Minibinder design against a DUF2141 protein

The starting design was a helical minibinder of 63 residues, set against a DUF2141 domain-containing protein from Undibacterium. Every structure and binding outcome here was computed, not measured.

Target sequence: MKSKSLGKIIATAAAMLFIGVSASSQAADITVNVKNLRSPNGALMLALFNSGEGFLQSDKQFSAQIISAAQQPAVAVFKNVPAGRYAVTVFHDENGNGKMDKNLLGIPTERYGFSNNATGTMGPPSFEQAAFTLKDNQEITIQLQ

Starting binder: MKKKIENMTEKELEELEEEAAEFSTEEARELMKEVREEGGKRGPEIAKNLFVYWLLYQMFYKQ

Structure prediction before any mutation:
């Protein structure tokens, strides 16, 4: 008698899996206001990360944008982002060359920032320090430092 | 080793930046911690420059 439910159990599990897949139907926009630019020169580079393991690693960006630092206001929008946990990084490349510049070490002028205005004590902050939960359209402000 | 960090030439610092550019986030954090702790008066400045260079690499060199 007790073996008769195996087919029903499988069907129930499959239905729950489909429900789980559809649970992430919500998408939202992240509006990032960038403040405290040093100058209007060059570009603002923004990266969106969705995991701690991939945080701040170049091949793990969920999405990225580049805008002119002269844009008024300095705003970027990540559109149609699935609900979840995210962190944003902003870097101001004032010389606009987009390459590793050997002069950067001698002139520490580039500014950067993270969501929640997170700062690390000894280097980059953790994902959890910078992360926020996205459920609906959200606007954040990042102060460059 | 601290004398080497605090006395590094500009060329030696550039080589360190290039070596560190491909570090993971955790490896970079540990290097910058070591530089701050062992670099004497120059430690904080060198660590910040390494961080800015490393971050620039992560933001651009994805391509």
């Amino acid at each position: 008698m007790k073996s008769k439910s195996l087919g029903k159990i499988i069907a129930t599990a499959a239905a729950m899996l489909f429900i789980g897949v559809s649970a992430s139907s919500q998408a939202a926009d992240i509006t990032v206001n960038v403040k405290n630019l040093r100058s209007p020169n060059g570009a603002l580079m923004l990266a969106l990360f969705n995991s701690g393991e991939g945080f701040l690693q170049s091949d793990k960006q969920f999405s990225a944008q580049i805008i002119s630092a002269a844009q008024q206001p300095a705003v970027a929008v990540f559109k149609n982002v699935p609900a979840g946990r995210y962190a944003v990084t902003v870097f101001h490349d004032e010389n606009g060359n987009g390459k590793m510049d050997k002069n950067l070490l001698g002139i520490p002028t580039e500014r950067y920032g993270f969501s929640n205005n997170a700062t690390g004590t000894m280097g980059p902050p953790s994902f959890e320090q910078a992360a926020f939960t996205l459920k609906d359209n959200q606007e954040i402000t990042i102060q460059l430092q | 080793m601290k004398k080497k960090i605090e006395n590094m030439t500009e060329k030696e610092l550039e080589e360190l930046e290039e070596e560190a550019a491909e570090f993971s986030t955790e490896e970079a954090r540990e290097l910058m911690k070591e530089v701050r702790e062992e670099g004497g008066k120059r430690g904080p400045e060198i660590a910040k420059n390494l961080f800015v260079y490393w971050l620039l690499y992560q933001m651009f060199y994805k391509q």

The binder's third helix lay along the target loop from M122 to P125. Its fourth helix, rich in aromatic and aliphatic side chains, covered target strand residues M45, F91, Y112 and F114 and reached loop residues L56 and M100. Each candidate introduced binder mutations into the reference, the best design up to that point.

Candidate 1. R29Y+W54I replaced a third-helix arginine that hydrogen-bonded to the backbone of target P124 and P125, and a fourth-helix tryptophan resting on target L56 and P124. The pair rendered the binder neither more nor less potent in prediction, and was not kept. The pose shifted: the tyrosine grazed target M122 and the isoleucine met target M100. New contacts from binder K48 to the target's G120–G123 stretch may have offset the losses.

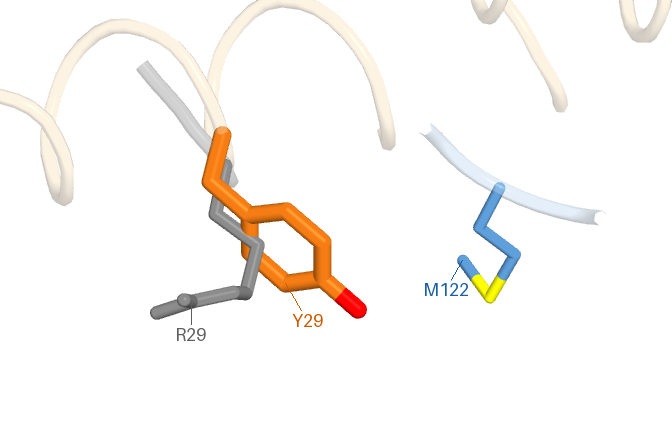
R29Y near target M122, with the old binder laid onto the new pose; in close-ups the old side chain is gray, the new one orange and target residues blue. The close-ups each come from a single predicted structure, whose polar contacts are dashed; a bond that most other predictions lack is treated as absent in the text.

Candidate 2. R29M+L56F changed the same arginine and a fourth-helix leucine lying against target F91. Swapped into the reference, the pair impaired predicted binding and was dropped. No reliable pose emerged. Methionine cannot donate arginine's side-chain hydrogen bonds, and phenylalanine may have crowded the interface, but their effects were not separated.

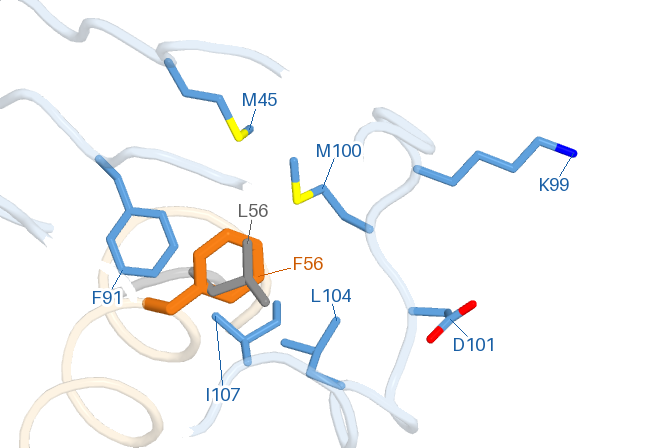
L56F with target residues including M45, F91 and M100.

Candidate 3. E18K reversed the charge of a second-helix glutamate that only brushed target K102. The variant was predicted to engage the target about as strongly as the reference, which stayed. The lysine found no lasting partner, suggesting that the nearby opposite charges had contributed little.

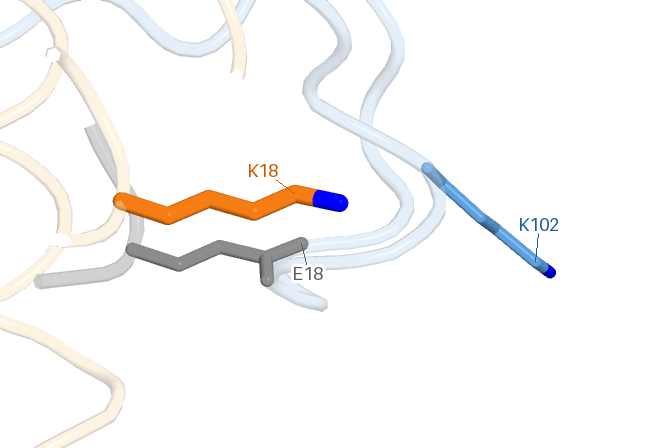
E18K with target K102.

Candidate 4. E18H+M32W altered that glutamate and a third-helix methionine resting on target G123. The computed verdict was a roughly equivalent binder, and the reference stood. The pose was uncertain, however, so this was weak evidence that tryptophan fitted against the loop.

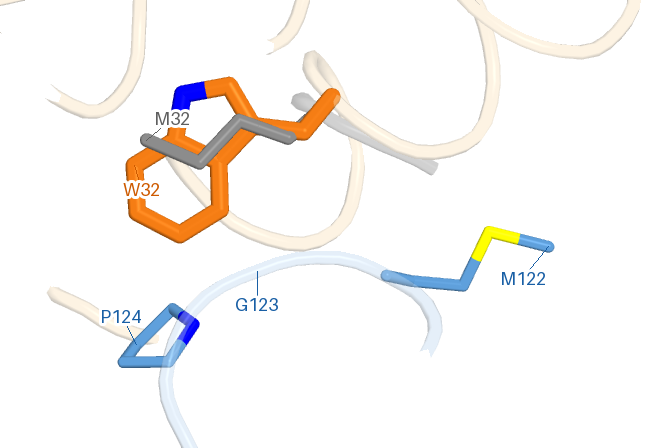
M32W with target M122, G123 and P124.

Candidate 5. E17Q+P44E changed a second-helix glutamate at the fringe of target K102 and a fourth-helix proline with no stable target contact. Predicted potency was essentially unchanged, and neither was retained. Neither new residue held onto the target, and gains along the fourth helix may have balanced losses along the third.

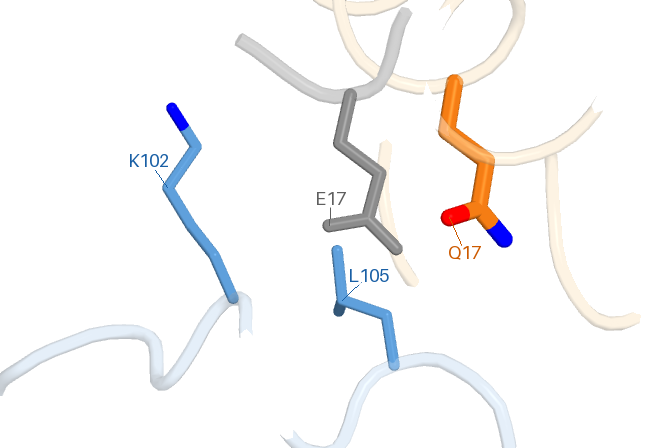
E17Q with target K102 and L105.

Candidate 6. F51M+Q58N altered two fourth-helix residues: the phenylalanine had lain against target Y112, F114 and P124, and the glutamine against target L56. The change boosted predicted binding and became the reference. The methionine kept those partners and added target G123, while the asparagine made a backbone-to-backbone hydrogen bond with target S58. Binder L55 and M59 also gained packing, although the third helix lost some contacts. A flexible methionine and a shorter amide may together have let the fourth helix settle better.

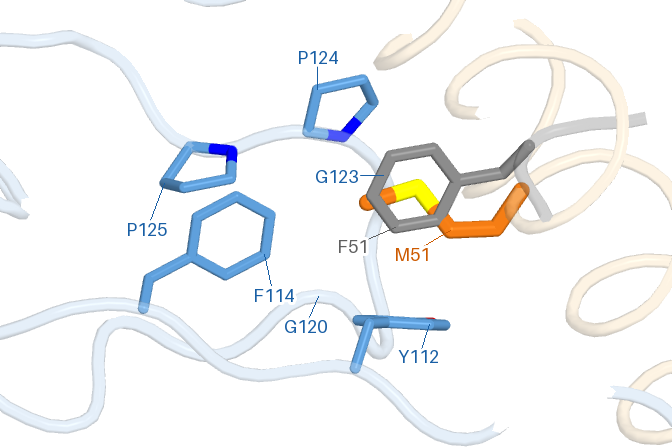
F51M with target Y112, F114 and nearby loop residues including G123 and P124.

Candidate 7. R36Y replaced a third-helix arginine that now touched target T121 and hydrogen-bonded to its backbone. The variant engaged the target more strongly than the reference in prediction, and was carried forward. The tyrosine gave up the hydrogen bond but lay against both target T121 and M122. As this mutation came alone, the gain was its own, probably because a broad ring covered the loop well.

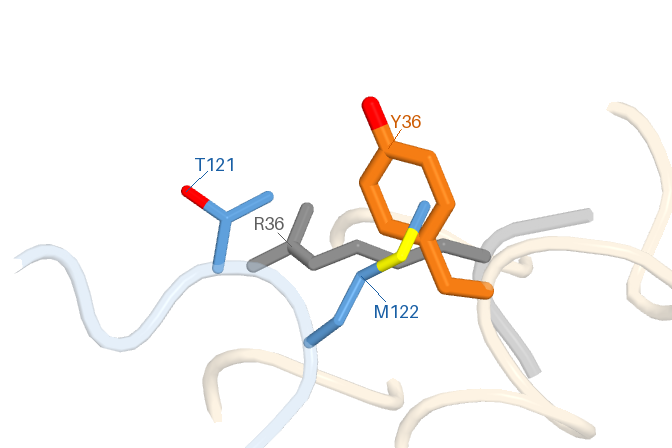
R36Y with target T121 and M122.

Candidate 8. Y36F+K48I removed the hydroxyl from that tyrosine and replaced a fourth-helix lysine that skimmed target P108 and E110. The predicted verdict was a severely impaired binder, and the pair was discarded. No dependable pose was found. Either the hydroxyl or the positive charge near target E110 could have mattered, but the earlier contacts did not explain so large a loss.

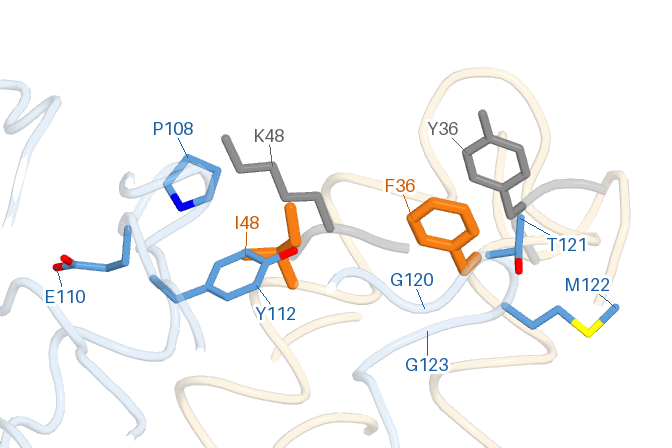
Y36F and K48I with target residues including P108, E110, T121 and M122.

Candidate 9. E18Q+V52S neutralized the glutamate near target K102 and replaced a fourth-helix valine lying against target F91, E110 and Y112. The pair rendered the binder far more potent in prediction and became the reference. The serine hydrogen-bonded to the backbone of target E110 and still touched Y112, while the glutamine had no consistent contact. Satisfying a backbone polar group with a small hydroxyl was the likelier cause, given the earlier indifference of binder position 18, though serine was never tested alone.

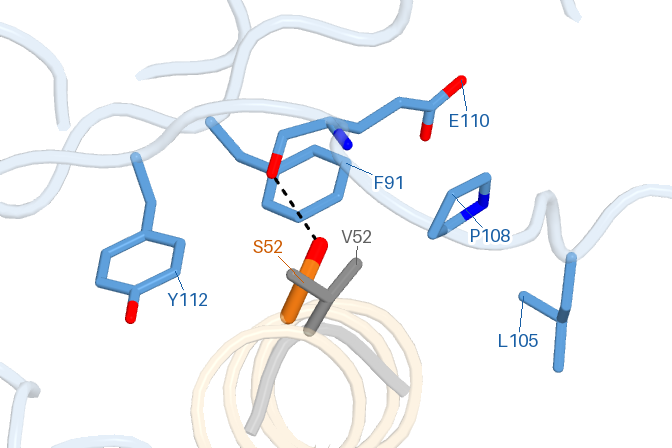
V52S with target residues including F91, E110 and Y112.

Candidate 10. E14I+F60Y changed a second-helix glutamate with no regular target partner and a fourth-helix phenylalanine resting on target M45. Introduced into the reference, they sharply impaired predicted binding and were dropped. The complex could not be modelled reliably. An added hydroxyl may have suited the nonpolar site poorly, or isoleucine may have disturbed the binder's own surface.

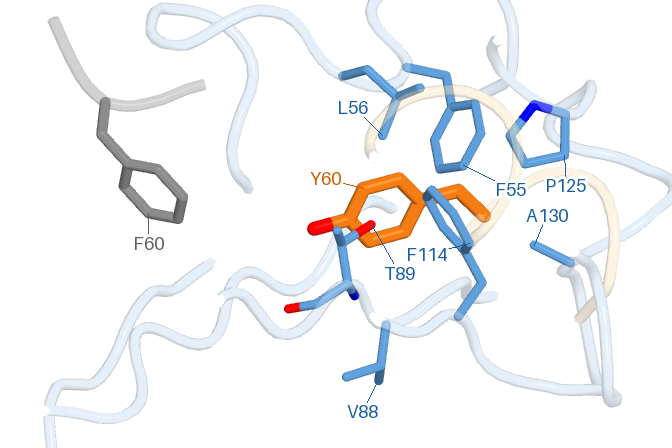
F60Y, with the variant laid onto the earlier design's pose, and target residues including F55, L56, T89 and F114.

Candidate 11. Y36Q+Y61R replaced the tyrosine on target T121 and M122, and a fourth-helix tyrosine that touched target K99 and M100 and hydrogen-bonded to the K99 backbone. The variant was predicted to engage the target far less strongly, so the reference stayed. The glutamine retained only target M122, and the arginine scarcely reached target M100. Reduced packing at both sites plausibly contributed.

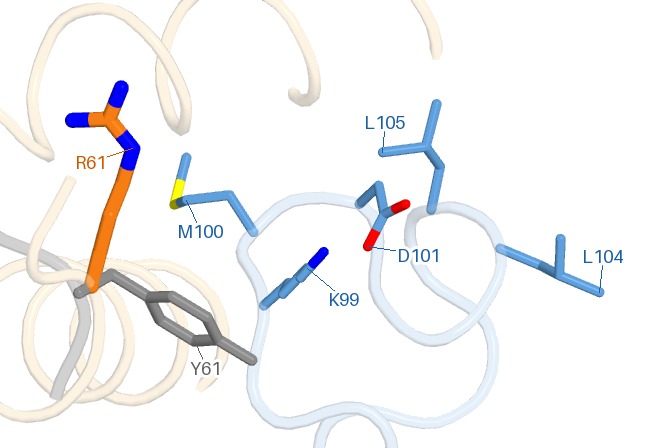
Y61R with target residues including K99 and M100.

Candidate 12. L56G+Y61I changed the leucine on target F91 and the same fourth-helix tyrosine. The computed verdict was an improved binder, which became the reference. The glycine hardly met target F91, while the isoleucine kept target M100 and lost K99. These sparser contacts did not explain the gain. Relief of crowding was one possibility, consistent with the loss in the candidate carrying L56F.

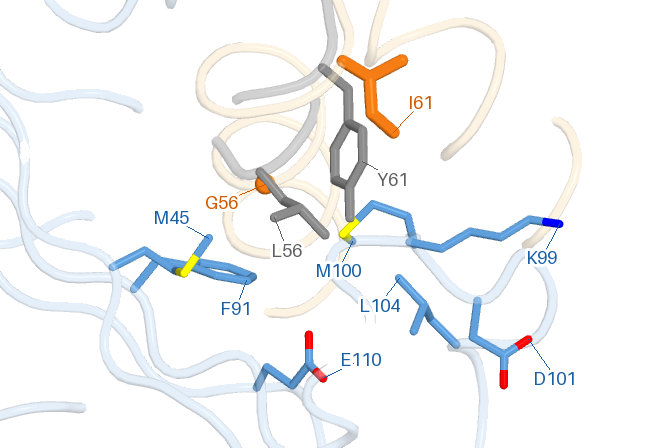
Y61I and L56G with target residues including F91, K99 and M100.

Candidate 13. A28G+K33W altered two third-helix residues, an alanine against target P124 and a lysine against target M122. They rendered the binder much less potent in prediction and were not kept. No trustworthy pose resulted. Glycine removes a packing methyl and can loosen a helix, while tryptophan may have been too bulky beside the loop.

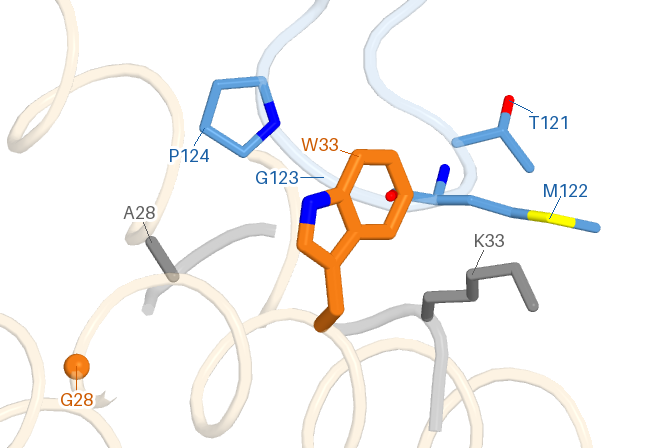
K33W and A28G, with the variant laid onto the earlier design's pose, and target T121 to P124.

Candidate 14. E14D shortened the second-helix glutamate that lacked a stable target contact. The swap left predicted binding about the same, and the reference stood. Aspartate also stayed clear of the target, as might be expected for a conservative change outside the interface.

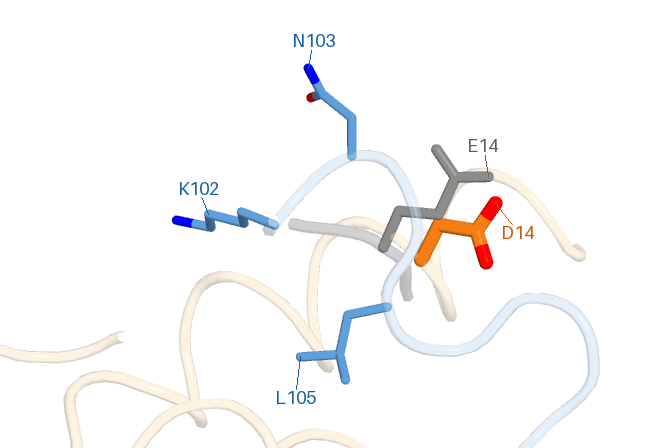
E14D with target K102, N103 and L105.

Candidate 15. N49L+M59N changed two fourth-helix residues. The asparagine had hydrogen-bonded to target T109, and the methionine had touched target T89 while its backbone bonded to target Q61. The variant engaged the target less strongly in prediction and was set aside. The leucine lost the T109 bond but made a backbone bond to target N103, and the new asparagine added bonds to target T89 and L56. Meanwhile binder L55 left target T89 and F91, suggesting that the new bonds did not repay the lost interactions.

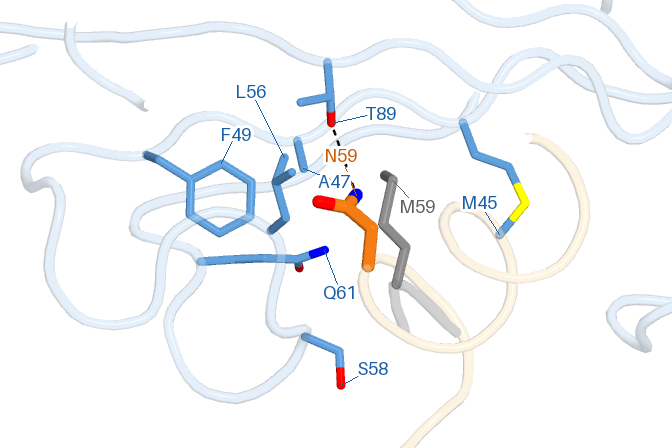
M59N with target residues including F49, L56, Q61 and T89.

Candidate 16. E14S+R29M changed the noncontacting glutamate and the arginine that lay on target P124 and bonded to its backbone. The predicted verdict was a greatly impaired binder, and the reference was retained. The serine found no partner, and the methionine only grazed target M122 and P124. Losing arginine's bond and packing was a plausible cause, although candidate 1 had tolerated tyrosine there in a shifted pose. Both candidates that removed the negative charge at binder position 14 also fared very poorly, so that change could not be excused.

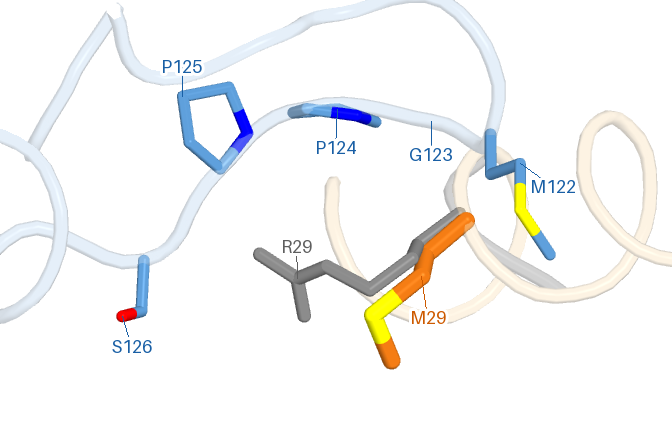
R29M with the target loop from M122 to S126.

The best design was candidate 12, carrying E18Q+R36Y+F51M+V52S+L56G+Q58N+Y61I. Its predicted binding was far better than the start's, and its interface was modelled with confidence.

Final binder: MKKKIENMTEKELEELEQEAAEFSTEEARELMKEVYEEGGKRGPEIAKNLMSYWLGYNMFIKQ

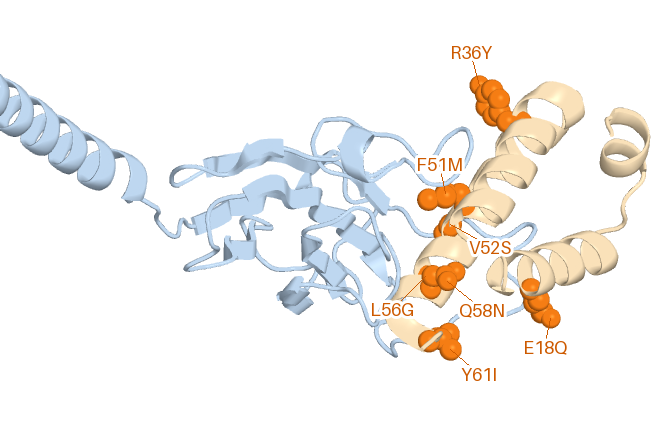
The final complex, with the target pale blue, the binder pale orange and side chains that differ from the start as orange spheres.

The predictions favored a binder that covered both the target's G120–P124 loop and the neighboring strands. Along the loop, they favored tyrosine at binder position 36 on target T121 and M122, the clearest single gain, with binder A28 and R29 retained against target P124. On the strands, the preferred designs placed a flexible methionine at binder position 51 against target Y112 and F114, with nonpolar binder L55 and F60 over target T89, F91 and M45. Binder I61 covered target M100. Small polar residues suited the edges: binder S52 at the backbone of target E110, N49 at target T109, and N58, bonding through its backbone, at target S58.

The predictions argued against added bulk at binder positions 33 and 56, glycine at 28, methionine at 29, and loss of charge at 14 or 48. They also disfavored phenylalanine or glutamine at 36 and more polar replacements at 59, 60 and 61. All of these warnings came from paired mutations, so each remained provisional.